The target was ferredoxin from Lactobacillales.

Target sequence: MLCKIIPNKCIACGLCQIKAPNIFDYHDNGIVLFAKTAEEAITIPDDVPEDILEAYKACPTRAIILEK

Starting binder sequence: PPPAERVFLKAISDYFAVVDKYVKKEEDVNNLSLDEMIKIVKGGVAYTILDKGLNGDPEETLEAVVSEIRAMSREDAIKLAKFHYRKMKKIFN

All structures and binding effects described here were computed rather than measured, and they may be mistaken.

## Design 1: I49V

The I49V change was predicted to be neutral for binding, and the parent sequence was kept. In binder helix 3, the shorter valine still rested against target I11, suggesting that this contact did not need isoleucine's extra carbon.

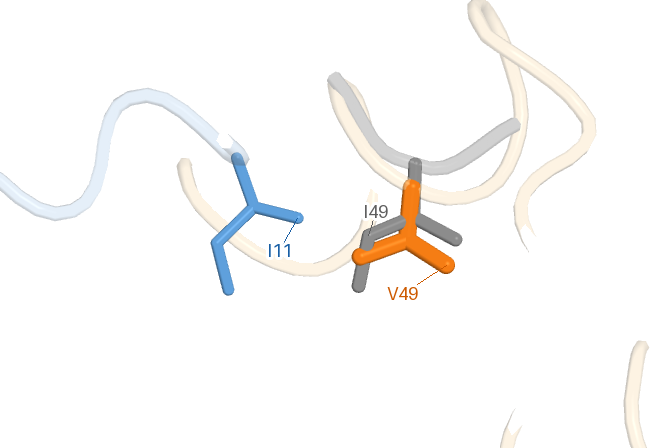
I49V beside target I11, with the old side chain in gray, the new one in orange and the target in blue. These views use one predicted model apiece and draw its polar contacts as dashes; the discussion ignores those that don't recur across predictions.

## Design 2: V45N and K79Y

V45N with K79Y yielded a binder expected to grip the target less firmly than the parent sequence, so neither was kept. In helix 3, N45 still met target I11 and C13, but placed a polar amide against a nonpolar patch. In helix 5, where lysine had grazed target I18, Y79 packed against it and hydrogen-bonded to target Q17. Binder T48 lost target A12. Either change could have caused the decline.

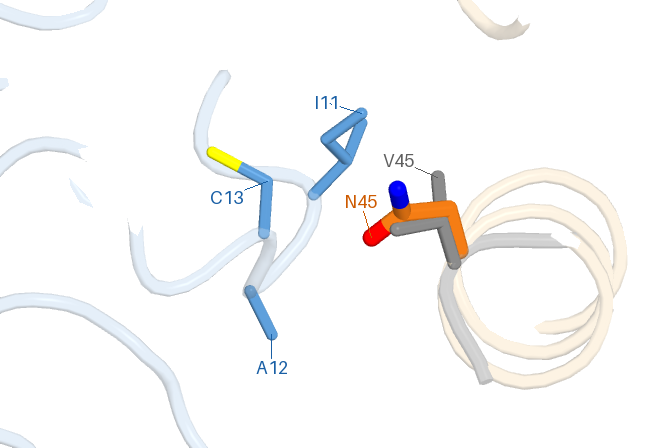
V45N beside target I11, A12 and C13.

## Design 3: L54W and D76I

When L54W and D76I were applied, modelled binding weakened sharply, and both were dropped. The binder's loop residue L54 had brushed target N8 through I11, whereas tryptophan found no lasting contact. In helix 5, D76 had rested on target I18, which isoleucine only skimmed. Both positions lost contact, so neither could be blamed alone.

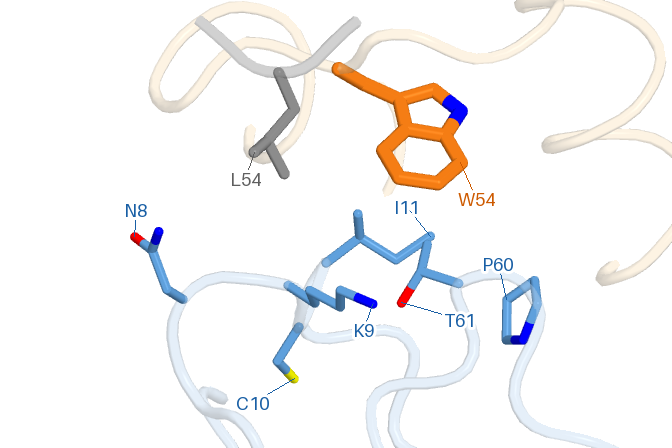
L54W with target N8 through I11, P60 and T61.

## Design 4: L80V and F83Y

Carrying L80V and F83Y, the modelled complex appeared far less stable than that of the parent sequence, which stayed in place. In helix 5, shortening L80 preserved contact with target I18 but gave up G14. Y83 kept phenylalanine's contacts with target G14, Y26 and G30 and added hydrogen bonds to the backbone of A12 and G30. Elsewhere, binder K52 lost its bond to target P7, and binder K87 left target N29.

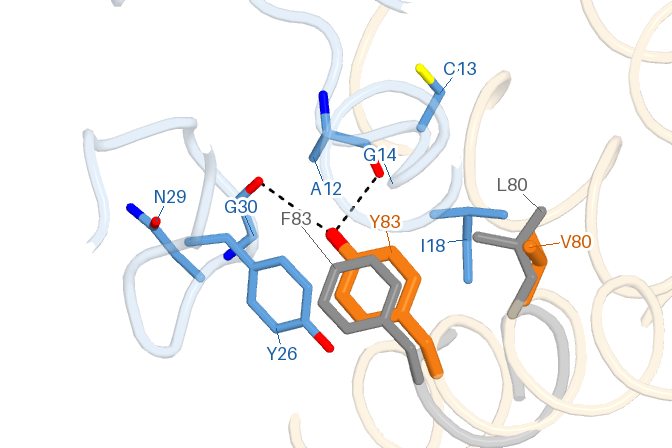
L80V and F83Y with target A12, G14, I18, Y26 and G30.

## Design 5: V45A

With V45A made, predicted binding was comparable, and the parent sequence stood. Valine in helix 3 had covered target I11 and C13, while alanine scarcely reached I11. New contacts elsewhere, including a hydrogen bond from binder R86 to target Y26, may have offset the loss.

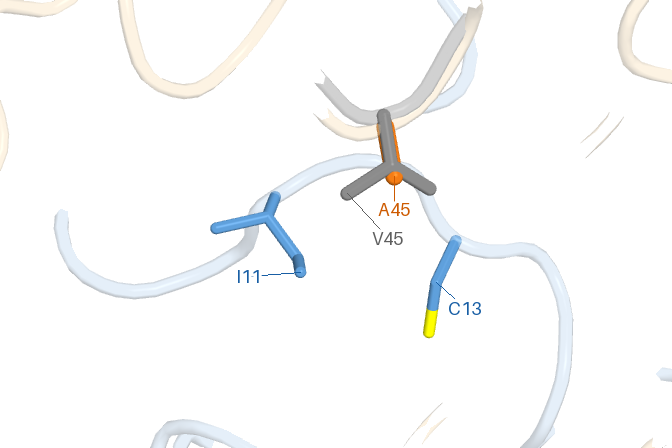
V45A beside target I11 and C13.

## Design 6: H84L

The H84L change was predicted to hurt binding and was discarded. Histidine in helix 5 had both packed against target C13 and hydrogen-bonded to its backbone. Leucine, whose side chain cannot form such a bond, only grazed target A12 and C13, and binder K87 lost its bond to the A12 backbone. This stretch of target backbone seemed to favor a polar partner at binder position 84.

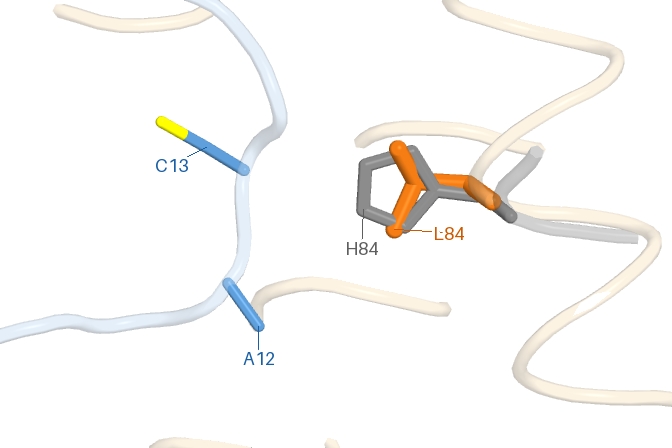
H84L beside target A12 and C13.

## Design 7: L54Q

L54Q yielded a binder computed to grip about as firmly as the parent sequence, and it was not adopted. Glutamine replaced the loop leucine's light contacts with hydrogen bonds to the backbone of target N8 and K9. Binder K52 shifted its bond from target P7 to N8 and left I31. Polar groups must shed water to pair up, which may explain why the new bonds brought no net gain.

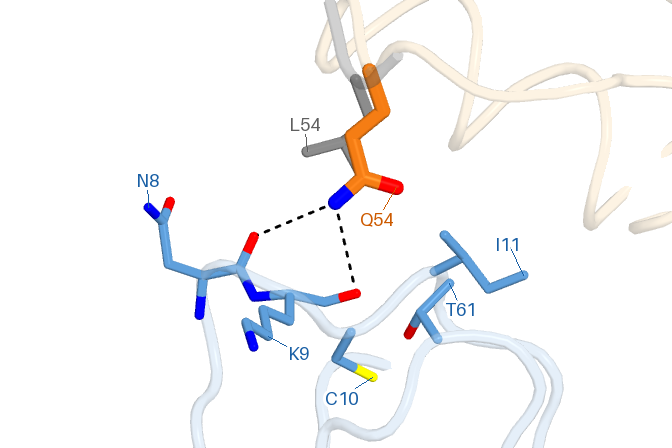
L54Q with target N8 through I11 and T61.

## Design 8: G56I

When G56I was applied, predicted binding strengthened, and this design became the parent sequence. The loop glycine had made no consistent contact, whereas isoleucine lightly touched target I11 and T61. Binder K52 also gained a bond to the backbone of target N8. The benefit may have come from these small additions or from a stiffer loop, since isoleucine allows fewer backbone shapes than glycine.

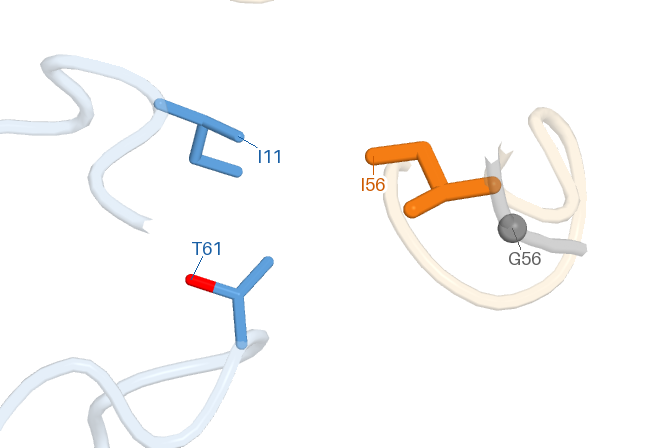
G56I beside target I11 and T61.

## Design 9: F8L and L54M

Carrying F8L and L54M, the complex appeared more stable in prediction, and both changes joined G56I in the parent sequence. Binder position 8, in helix 1, had no lasting target contact before or after. In the loop, methionine settled against target K9 and I11, where leucine had only skimmed the surface. Its flexible, unbranched chain plausibly fitted better, although an indirect contribution from F8L could not be excluded.

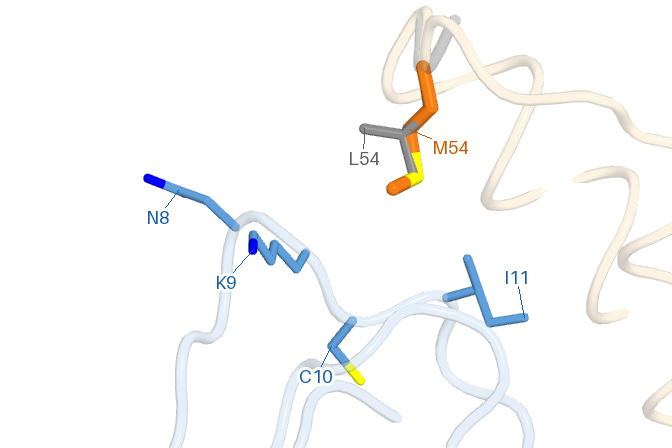
L54M beside target N8, K9, C10 and I11.

## Design 10: K52I and H84F

With K52I and H84F made, binding was expected to be far poorer, and both were rejected. K52 in helix 3 had hydrogen-bonded to the backbone of target P7, N8 and C10, and H84 in helix 5 to that of C13. Neither replacement side chain could supply those bonds, a likely reason for the decline. The binder could not be placed reliably on the target, so its new contacts were unknown.

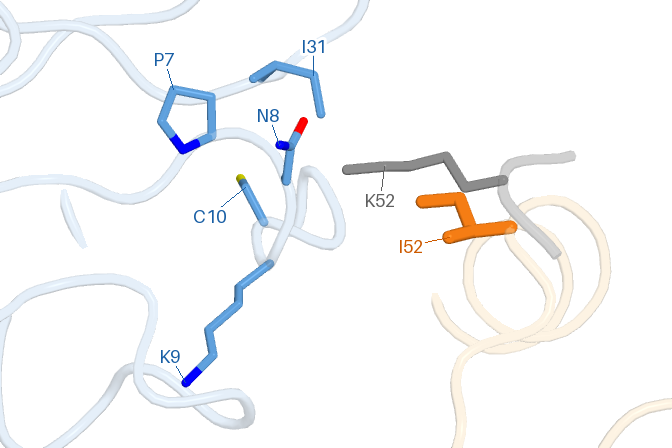
K52I with target P7 through C10 and I31.

## Design 11: I49L and K52M

The I49L and K52M changes together hurt predicted binding and were left behind. In helix 3, L49 maintained contact with target I11, although binder V45 lost it. M52 merely brushed target N8, C10 and I11, forfeiting lysine's backbone bonds. Loss of the amine was a plausible cause, but neither change was tested alone.

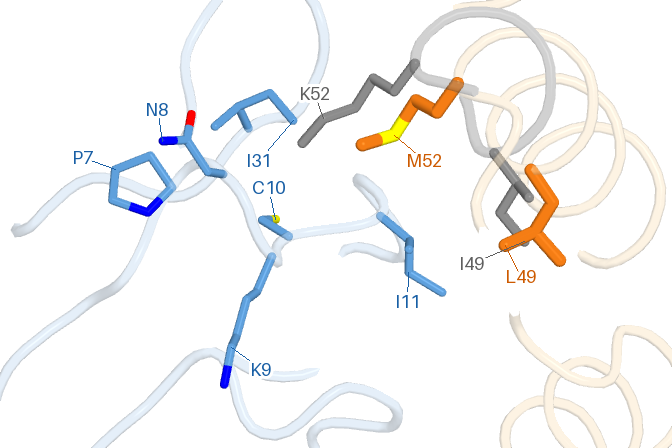
I49L and K52M with target P7 through I11 and I31.

## Design 12: F83Y

F83Y alone yielded a binder predicted to hold the target less firmly than the parent sequence, so it was not kept. The helix 5 ring still lay against target Y26 and G30, and its new hydroxyl bonded to the backbone of target A12. These contacts did not explain the decline, though burying the hydroxyl may have cost more than the bond returned.

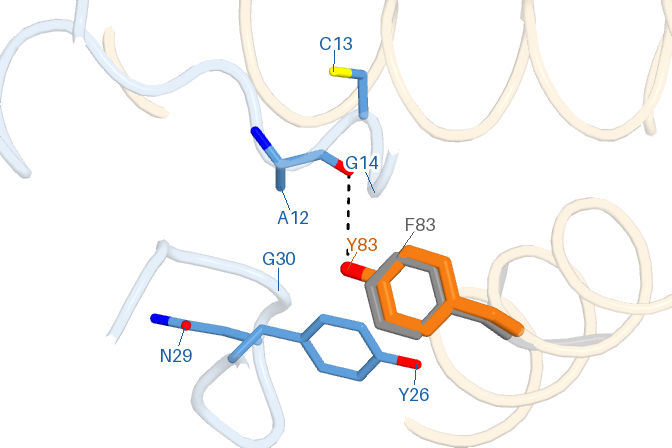
F83Y with target A12, Y26 and G30.

## Design 13: K87H

When K87H was applied, modelled binding persisted essentially unchanged, and the parent sequence was retained. Histidine in helix 5 stayed against target N29 but lost lysine's bond to the backbone of target A12. Binder H84 picked up a bond to that same residue, and binder K79 gained one to target Q17, perhaps compensating.

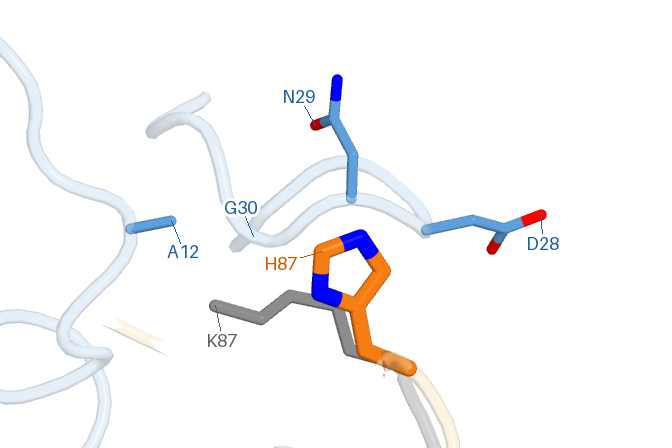
K87H with target A12, D28, N29 and G30.

## Design 14: T48W

Carrying T48W, the computed complex appeared less stable than that of the parent sequence, and the change was dropped. Threonine in helix 3 had sat against target I11 and A12. Tryptophan also reached target N29 and I31 and bonded to the C10 backbone. However, binder I49 lost target I11, and binder K52 lost its bonds to target P7 and N8, suggesting that the bulky ring displaced useful neighbors.

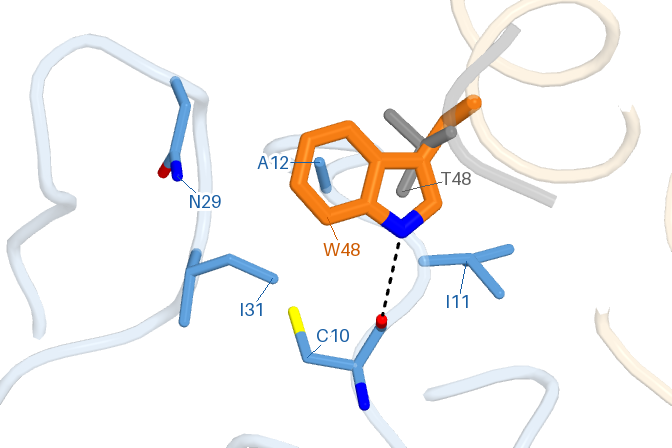
T48W with target C10, I11, A12, N29 and I31.

## Design 15: F83M

With F83M made, binding was predicted to be better, and the change entered the parent sequence. Methionine in helix 5 kept contact with target Y26 but released G30. Binder K79 gained a hydrogen bond to target Q17, while binder K87 lost its bond to target A12. This exchange did not clearly explain the gain, though a flexible side chain may have let the helix settle more comfortably than either aromatic ring had.

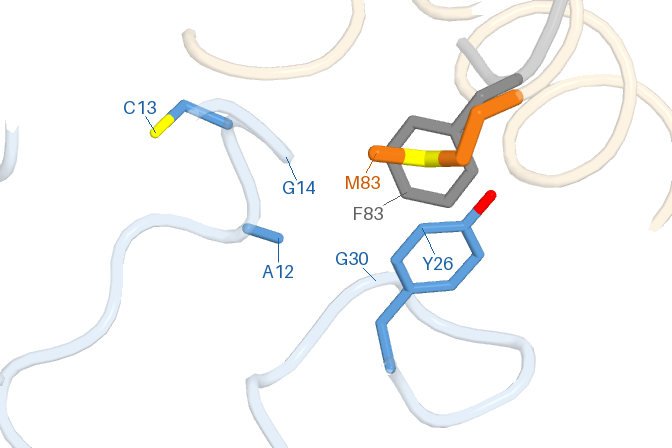
F83M with target A12 through G14, Y26 and G30.

## Design 16: K79Q and L80F

The K79Q and L80F changes were predicted to hurt binding severely, and neither was retained. In helix 5, glutamine lost lysine's hold on target Q17 and I18. Phenylalanine added target C13 and L15 to leucine's contacts with G14 and I18, while binder D76 lost I18 and binder M72 gained it. The missing lysine, crowding by the ring, or both could have been responsible.

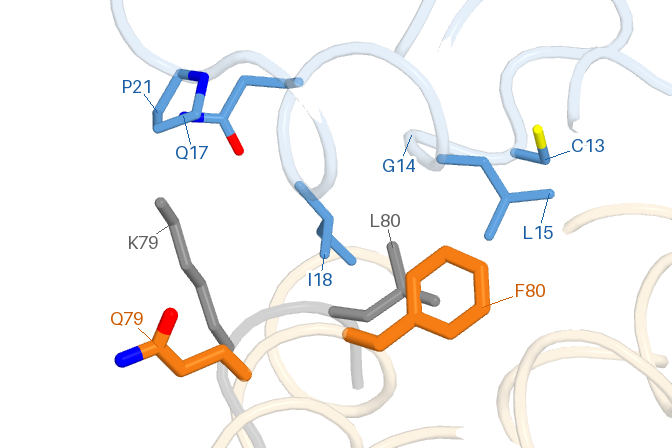
K79Q and L80F with target C13, G14, L15, Q17 and I18.

## Design 17: I56V

I56V yielded a binder expected to grip about as firmly as the parent sequence, so isoleucine stayed. Valine in the loop still grazed target T61 but no longer I11, and binder K52 lost its bond to target N8. Both side chains branch close to the backbone, so the result fitted the idea that loop shape mattered more than those contacts.

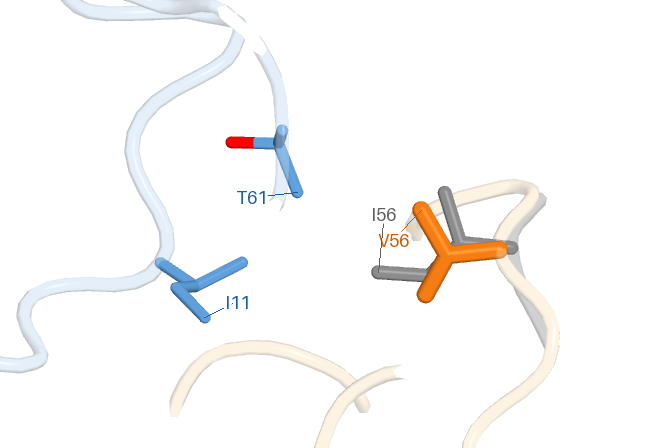
I56V beside target I11 and T61.

## What the predictions favored

Design 15 was the best overall. It carried F8L, L54M, G56I and F83M, and its predicted binding was far better than that of the starting binder, with a confidently modelled interface.

Final binder sequence: PPPAERVLLKAISDYFAVVDKYVKKEEDVNNLSLDEMIKIVKGGVAYTILDKGMNIDPEETLEAVVSEIRAMSREDAIKLAKMHYRKMKKIFN

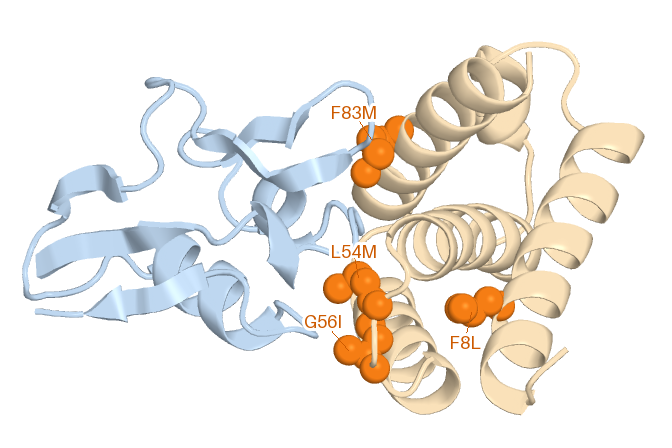
The final complex, with the target in pale blue, the binder in pale orange and the side chains that differ from the start as orange spheres.

Around target I11, the predictions favored modestly sized packing side chains: binder V45, T48 and I49, with a flexible methionine at 54 and isoleucine or valine at 56. Smaller residues were tolerated at 45 and 49. The target backbone called for hydrogen-bonding partners, supplied by binder K52 at target P7, N8 and C10, and by binder H84 at target A12 and C13.

Along helix 5, the favored binder placed D76, K79 and L80 against target I18, with K79 also bonding to target Q17. Facing target Y26, position 83 did best with methionine, followed by phenylalanine and then tyrosine. Lysine or histidine served at 87, against target N29. Salt bridges from binder E68 to target K19 and from binder K90 to target D28 completed the interface, though neither position was varied.

The predictions argued against nonpolar replacements for K52 or H84 and against tryptophan at 48. Tryptophan at 54 and a smaller or larger residue at 80 also looked risky, although each was tried only alongside another change. Extra contacts alone were a poor guide, because a side chain that gained them often cost its neighbors theirs.